# Substitutions in a minibinder against an ENTH domain

The target is the ENTH domain of human phosphatidylinositol-binding clathrin assembly protein.

Target sequence: QHSVTGSAVSKTVCKATTHEIMGPKKKHLDYLIQCTNEMNVNIPQLADSLFERTTNSSWVVVFKSLITTHHLMVYGNERFIQYLASRNTLFNLSNFLDKSGLQGYDMSTFIRRYSRYLNEKAVSYRQVAFDF

Starting binder sequence: MKIKFKEEEYLKFFISKDFLSELKKSLKEYGIDLSEEKIKELSKEVAEEKKEFLLRDPYSKEELVNIFTFYILFKIN

All structures and outcomes here come from computed predictions, not from measurements.

1. On this prediction, changing binder Lys50 to Thr would probably make binding weaker, so the starting design remains the current lead. In helix 3, the lysine hydrogen-bonds to target Tyr114, whereas the shorter threonine makes no lasting contact. Nearby, binder Phe53 trades target Arg113 for His70, and this mix of gains and losses leaves the cause unclear.

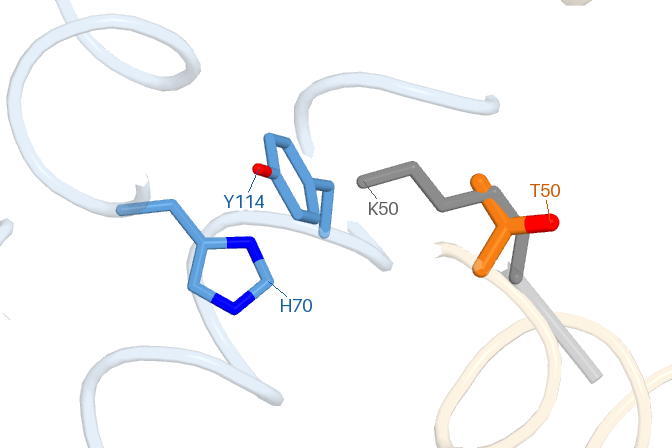
Binder Lys50 to Thr beside target His70 and Tyr114, with the old side chain gray, the new one orange and target residues blue. The close-ups each come from a single predicted structure, whose polar contacts are dashed; only those that persist from model to model count as bonds in the text.

2. Changing binder Tyr30 to Leu, Arg56 to Leu and Leu73 to Ile is expected to weaken binding. Position 30 loses its contacts with target Ile21 and Gln103, although binder Ile73 now rests against that isoleucine. Binder Leu56 still touches target Tyr117 but cannot replace the arginine's salt bridge to target Glu120. The lost polar interactions may explain the decline, and the set is dropped.

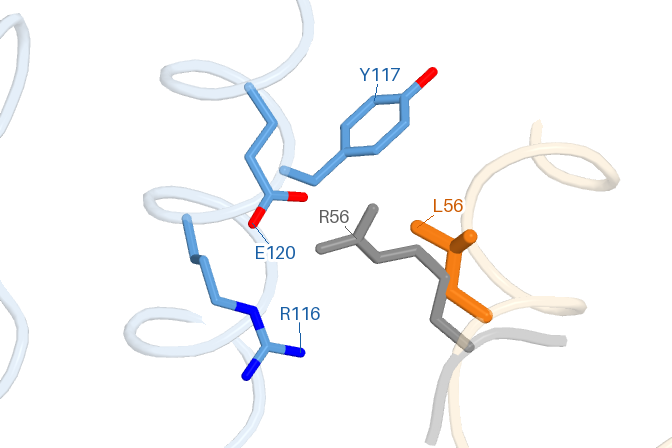
Binder Arg56 to Leu, with target Arg116, Tyr117 and Glu120.

3. The predicted outcome of binder Arg56 to Tyr with Tyr59 to Leu is a greatly destabilized complex, and neither is kept. In the current lead, these residues pair with target Glu120 and lie against target Arg113, respectively. Losing both interactions could be costly, but the variant cannot be placed reliably on the target, so its contacts are unknown.

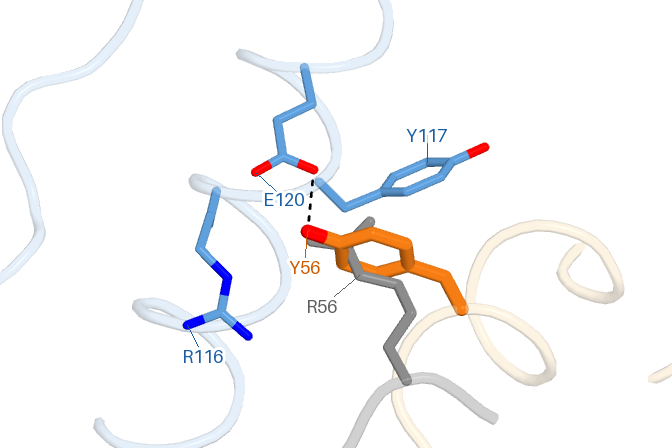
Binder Arg56 to Tyr, with target Arg116, Tyr117 and Glu120.

4. Carrying Asp57 to Glu, Glu62 to Ile and Asn66 to Asp, the binder is predicted to bind much like the current lead, which stays in place. The longer Glu57 forms salt bridges with target Arg113 and Arg116, where aspartate bridges only the latter. Binder Ile62 removes a negative charge near target Asp106, but binder Asp66 introduces another in place of a hydrogen bond. These effects may cancel.

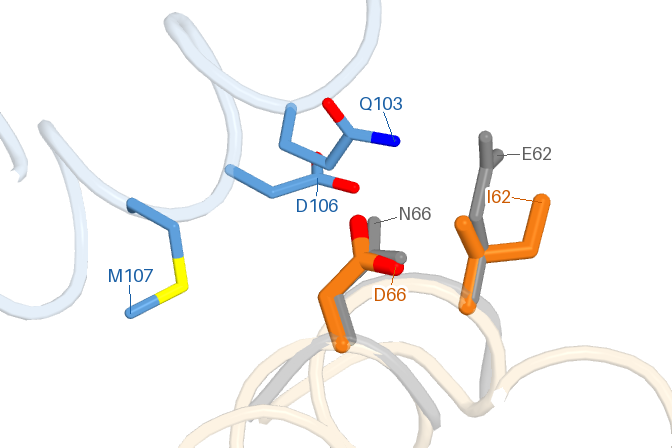
Binder Asn66 to Asp and Glu62 to Ile, with target Gln103, Asp106 and Met107.

5. In the binder variant with Arg56 to Gln, Asn66 to Ser and Phe74 to Gln, predicted recognition of the target is far poorer than in the current lead. The original residues respectively supply the salt bridge to target Glu120, a hydrogen bond to target Asp106 and packing around target Met22 and Phe63. No dependable model of the new complex emerges to show which change matters, and all three are discarded.

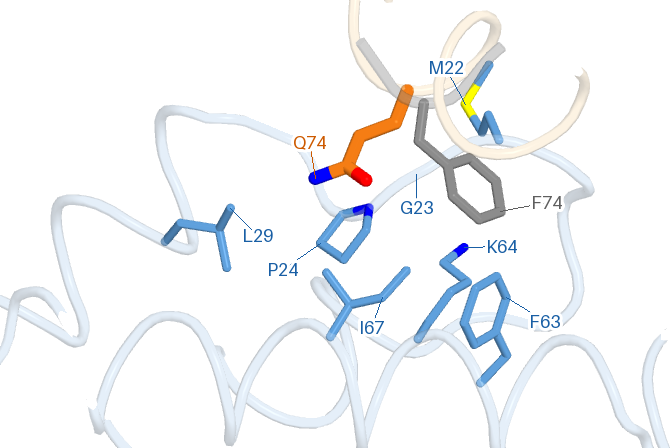
Binder Phe74 to Gln, with target residues including Met22, Phe63, Lys64 and Ile67.

6. Combining binder Asp57 to Glu, Glu62 to Arg and Phe74 to Gln seems to help predicted binding greatly, and this variant becomes the current lead. Binder Glu57 again bridges target Arg113 and Arg116, while binder Arg62, in helix 4, replaces repulsion from target Asp106 with a salt bridge. Binder Gln74 lies against target Gly23, Pro24 and Ile67, and binder Leu73 and Ile76 take over the contact with target Met22. Charge reversal is an attractive explanation, although the trial does not isolate it.

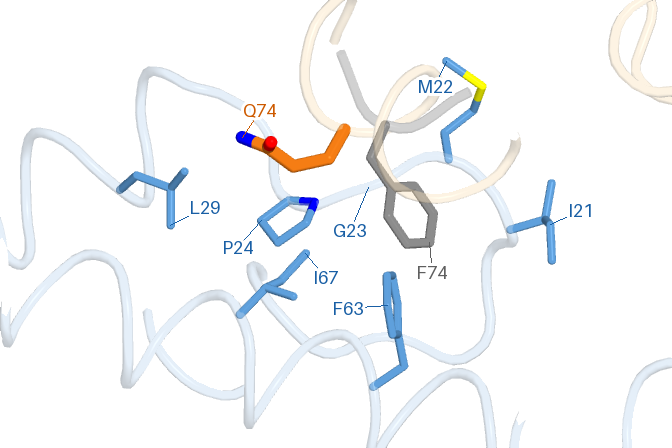
Binder Phe74 to Gln, with target residues including Met22, Gly23, Pro24 and Ile67.

7. On this prediction, binder Tyr71 to Phe would make binding slightly stronger, and it is carried forward. Either ring extends from helix 4 to target Phe63, Ile67 and Phe110. The unchanged contacts do not explain the gain, though such a nonpolar patch may prefer a ring without a hydroxyl group, which is costly to remove from water.

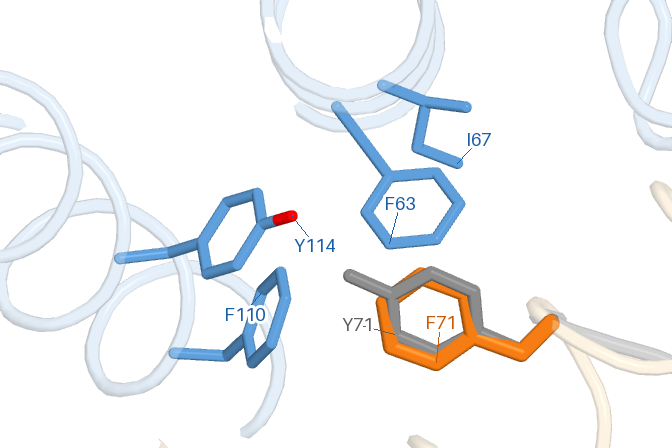
Binder Tyr71 to Phe, with target Phe63, Ile67, Phe110 and Tyr114.

8. Changing binder Arg62 to Glu and Gln74 to Phe is expected to weaken binding sharply, so the current lead stands. Glutamate gives up the salt bridge and again faces the like charge of target Asp106. Phenylalanine touches more target residues than glutamine does, but binder Leu73 and Ile76 lose hold of target Met22. Since binder Glu57 is still present, the gain in trial 6 appears to depend on position 62, position 74 or both.

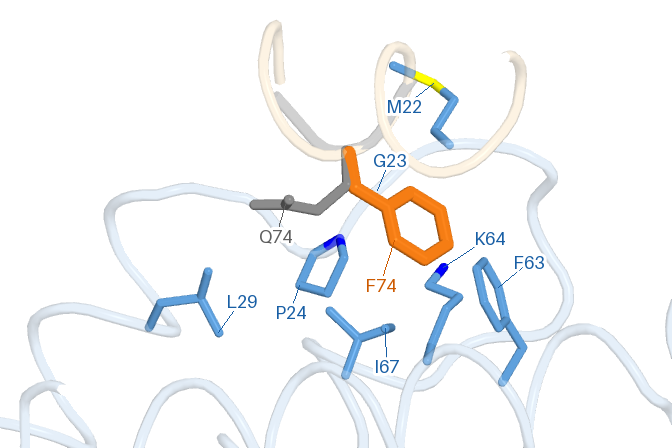
Binder Gln74 to Phe, with target residues including Met22, Pro24, Phe63 and Lys64.

9. The computed outcome of binder Glu57 to Trp, Tyr59 to Arg and Phe71 to Tyr is a far less stable complex, with no trustworthy binding position. The set is dropped. Tryptophan cannot form the salt bridges to target Arg113 and Arg116, and binder Arg59 would bring positive charge toward them. Given the small effect at position 71 in trial 7, these two loop substitutions are the likelier cause.

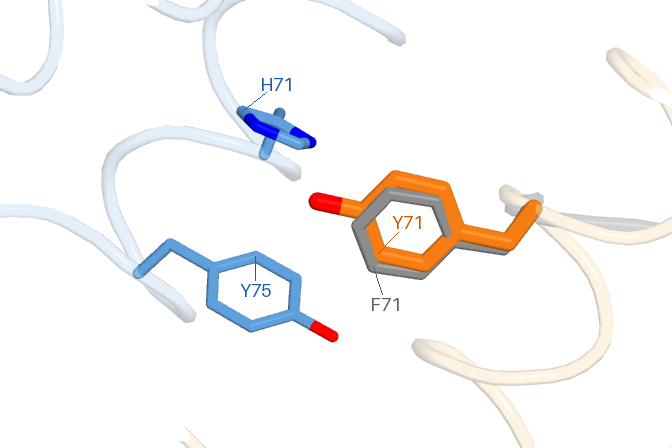
Binder Phe71 to Tyr, with the old binder overlaid on the new pose, beside target His71 and Tyr75.

10. Carrying Glu29 to Lys and Lys50 to Thr, the binder is predicted to bind slightly better than the current lead and replaces it. Neither new residue steadily touches the target, and the hydrogen bond to target Tyr114 is lost. Elsewhere, binder Leu54 and Tyr59 settle against target Phe110, and binder Phe53 again trades target Arg113 for His70. Thr50 alone is probably unfavorable in trial 1, so the difference may reflect Lys29 or the substitutions adopted since.

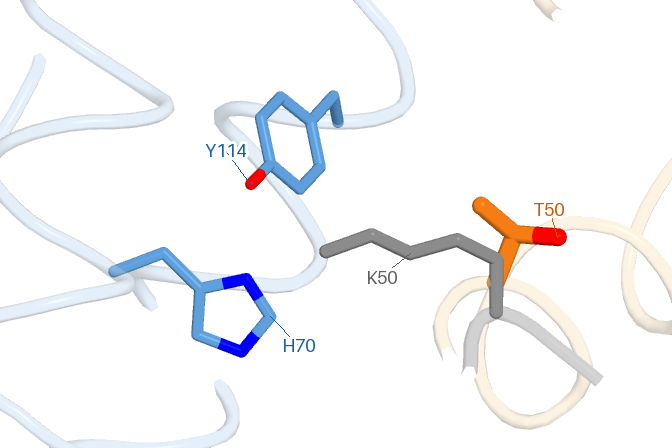
Binder Lys50 to Thr, with target His70 and Tyr114.

11. In the binder's Phe71 to Val variant, modelled recognition of the target is poorer than in the current lead, so phenylalanine stays. The ring spans target Phe63, Ile67 and Phe110, whereas valine reaches only the first. Binder Leu54 and Tyr59 also lose contact with target Phe110. Valine is hydrophobic but apparently too small to cover this patch.

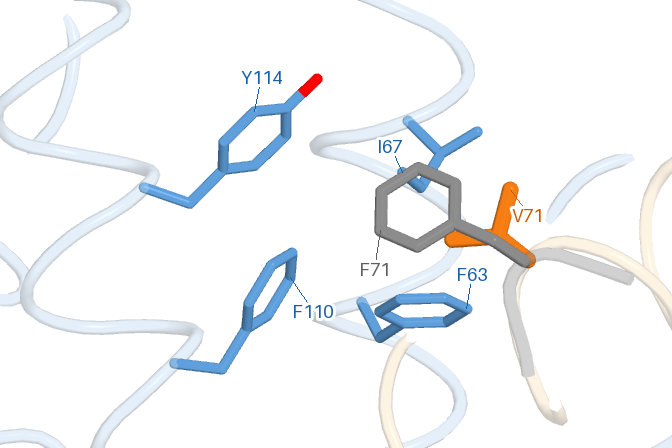
Binder Phe71 to Val, with target Phe63, Ile67, Phe110 and Tyr114.

12. Together, binder Tyr30 to Phe, Phe53 to Val and Val65 to Ile seem to help predicted binding, and all enter the current lead. Phe30 still touches target Ile21 but loses the hydrogen bond to target Gln103. Val53 keeps target Phe110, Tyr114 and Tyr117 while exchanging His70 for Arg113, and position 65 has no lasting contact either way. Binder Ile67 now reaches target Met107, and binder Phe71 reaches target Tyr114. The helices may fit more snugly, but no single substitution can be credited.

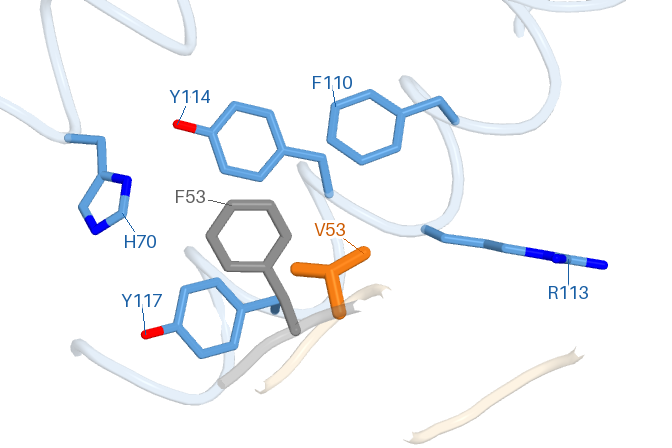
Binder Phe53 to Val, with target His70, Phe110, Arg113, Tyr114 and Tyr117.

13. On this prediction, binder Glu63 to Gln would make binding essentially no different, and it is not adopted. Glutamine stays against target Asp106 without the negative charge, while binder Arg62 loses contact with target Leu102. Perhaps that neighboring arginine already offsets the repulsion, leaving little to gain.

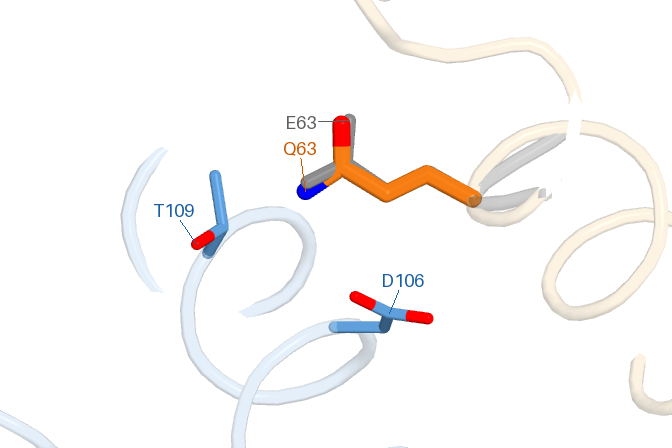
Binder Glu63 to Gln, with target Asp106 and Thr109.

14. Binder Gln74 to His is expected to leave binding about as it is, so glutamine stays. Glutamine hydrogen-bonds to the backbone of target Ile21 and touches target Gly23, Phe63, Lys64 and Ile67. Histidine meets only target Pro24 and Ile67, but new contacts from binder Asn77 to target Met22 and Lys25 may compensate.

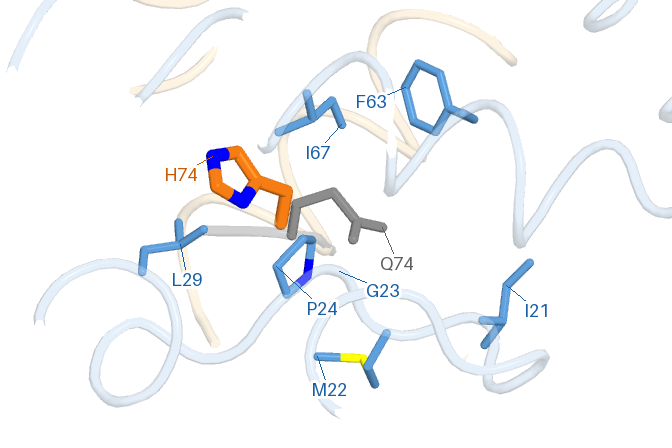
Binder Gln74 to His, with target residues including Ile21, Gly23, Pro24 and Ile67.

The best design overall comes from trial 12 and is predicted to bind far better than the starting binder. It carries Glu29 to Lys, Tyr30 to Phe, Lys50 to Thr, Phe53 to Val, Asp57 to Glu, Glu62 to Arg, Val65 to Ile, Tyr71 to Phe and Phe74 to Gln.

Final binder sequence: MKIKFKEEEYLKFFISKDFLSELKKSLKKFGIDLSEEKIKELSKEVAEETKEVLLREPYSKRELINIFTFFILQKIN

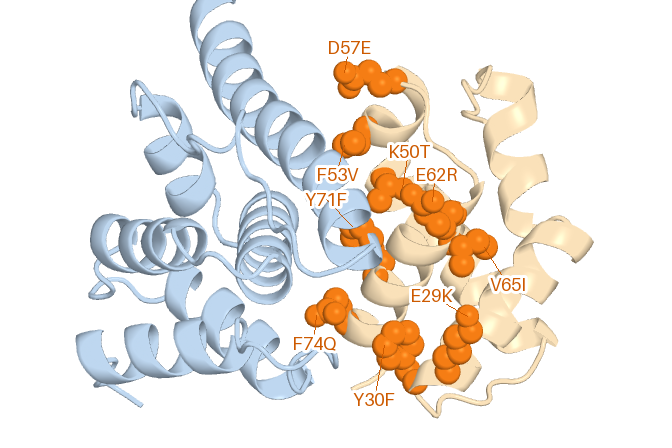
The whole final complex, with the target pale blue, the binder pale orange and side chains that differ from the start as orange spheres.

Against this target, the predictions favor a hydrophobic center bordered by complementary charges. Binder position 71 does best with a large nonpolar ring against target Phe63, Ile67 and Phe110. Binder Val53, Leu54, Ile67 and Phe70 extend this surface, although the last three are never varied. The favored charges are glutamate at binder position 57, facing target Arg113 and Arg116, and arginines at binder positions 56 and 62, facing target Glu120 and Asp106 respectively. The better designs also keep binder Tyr59 against target Arg113 and place a polar glutamine or histidine at binder position 74, beside the target loop around Gly23.

The predictions argue against shrinking binder position 71. They also disfavor combinations that remove binder Arg56 or Tyr59, or that pair an acid at position 62 with phenylalanine at 74. These combined losses, like the charge preferences, come from grouped substitutions, so each residue's share remains an inference.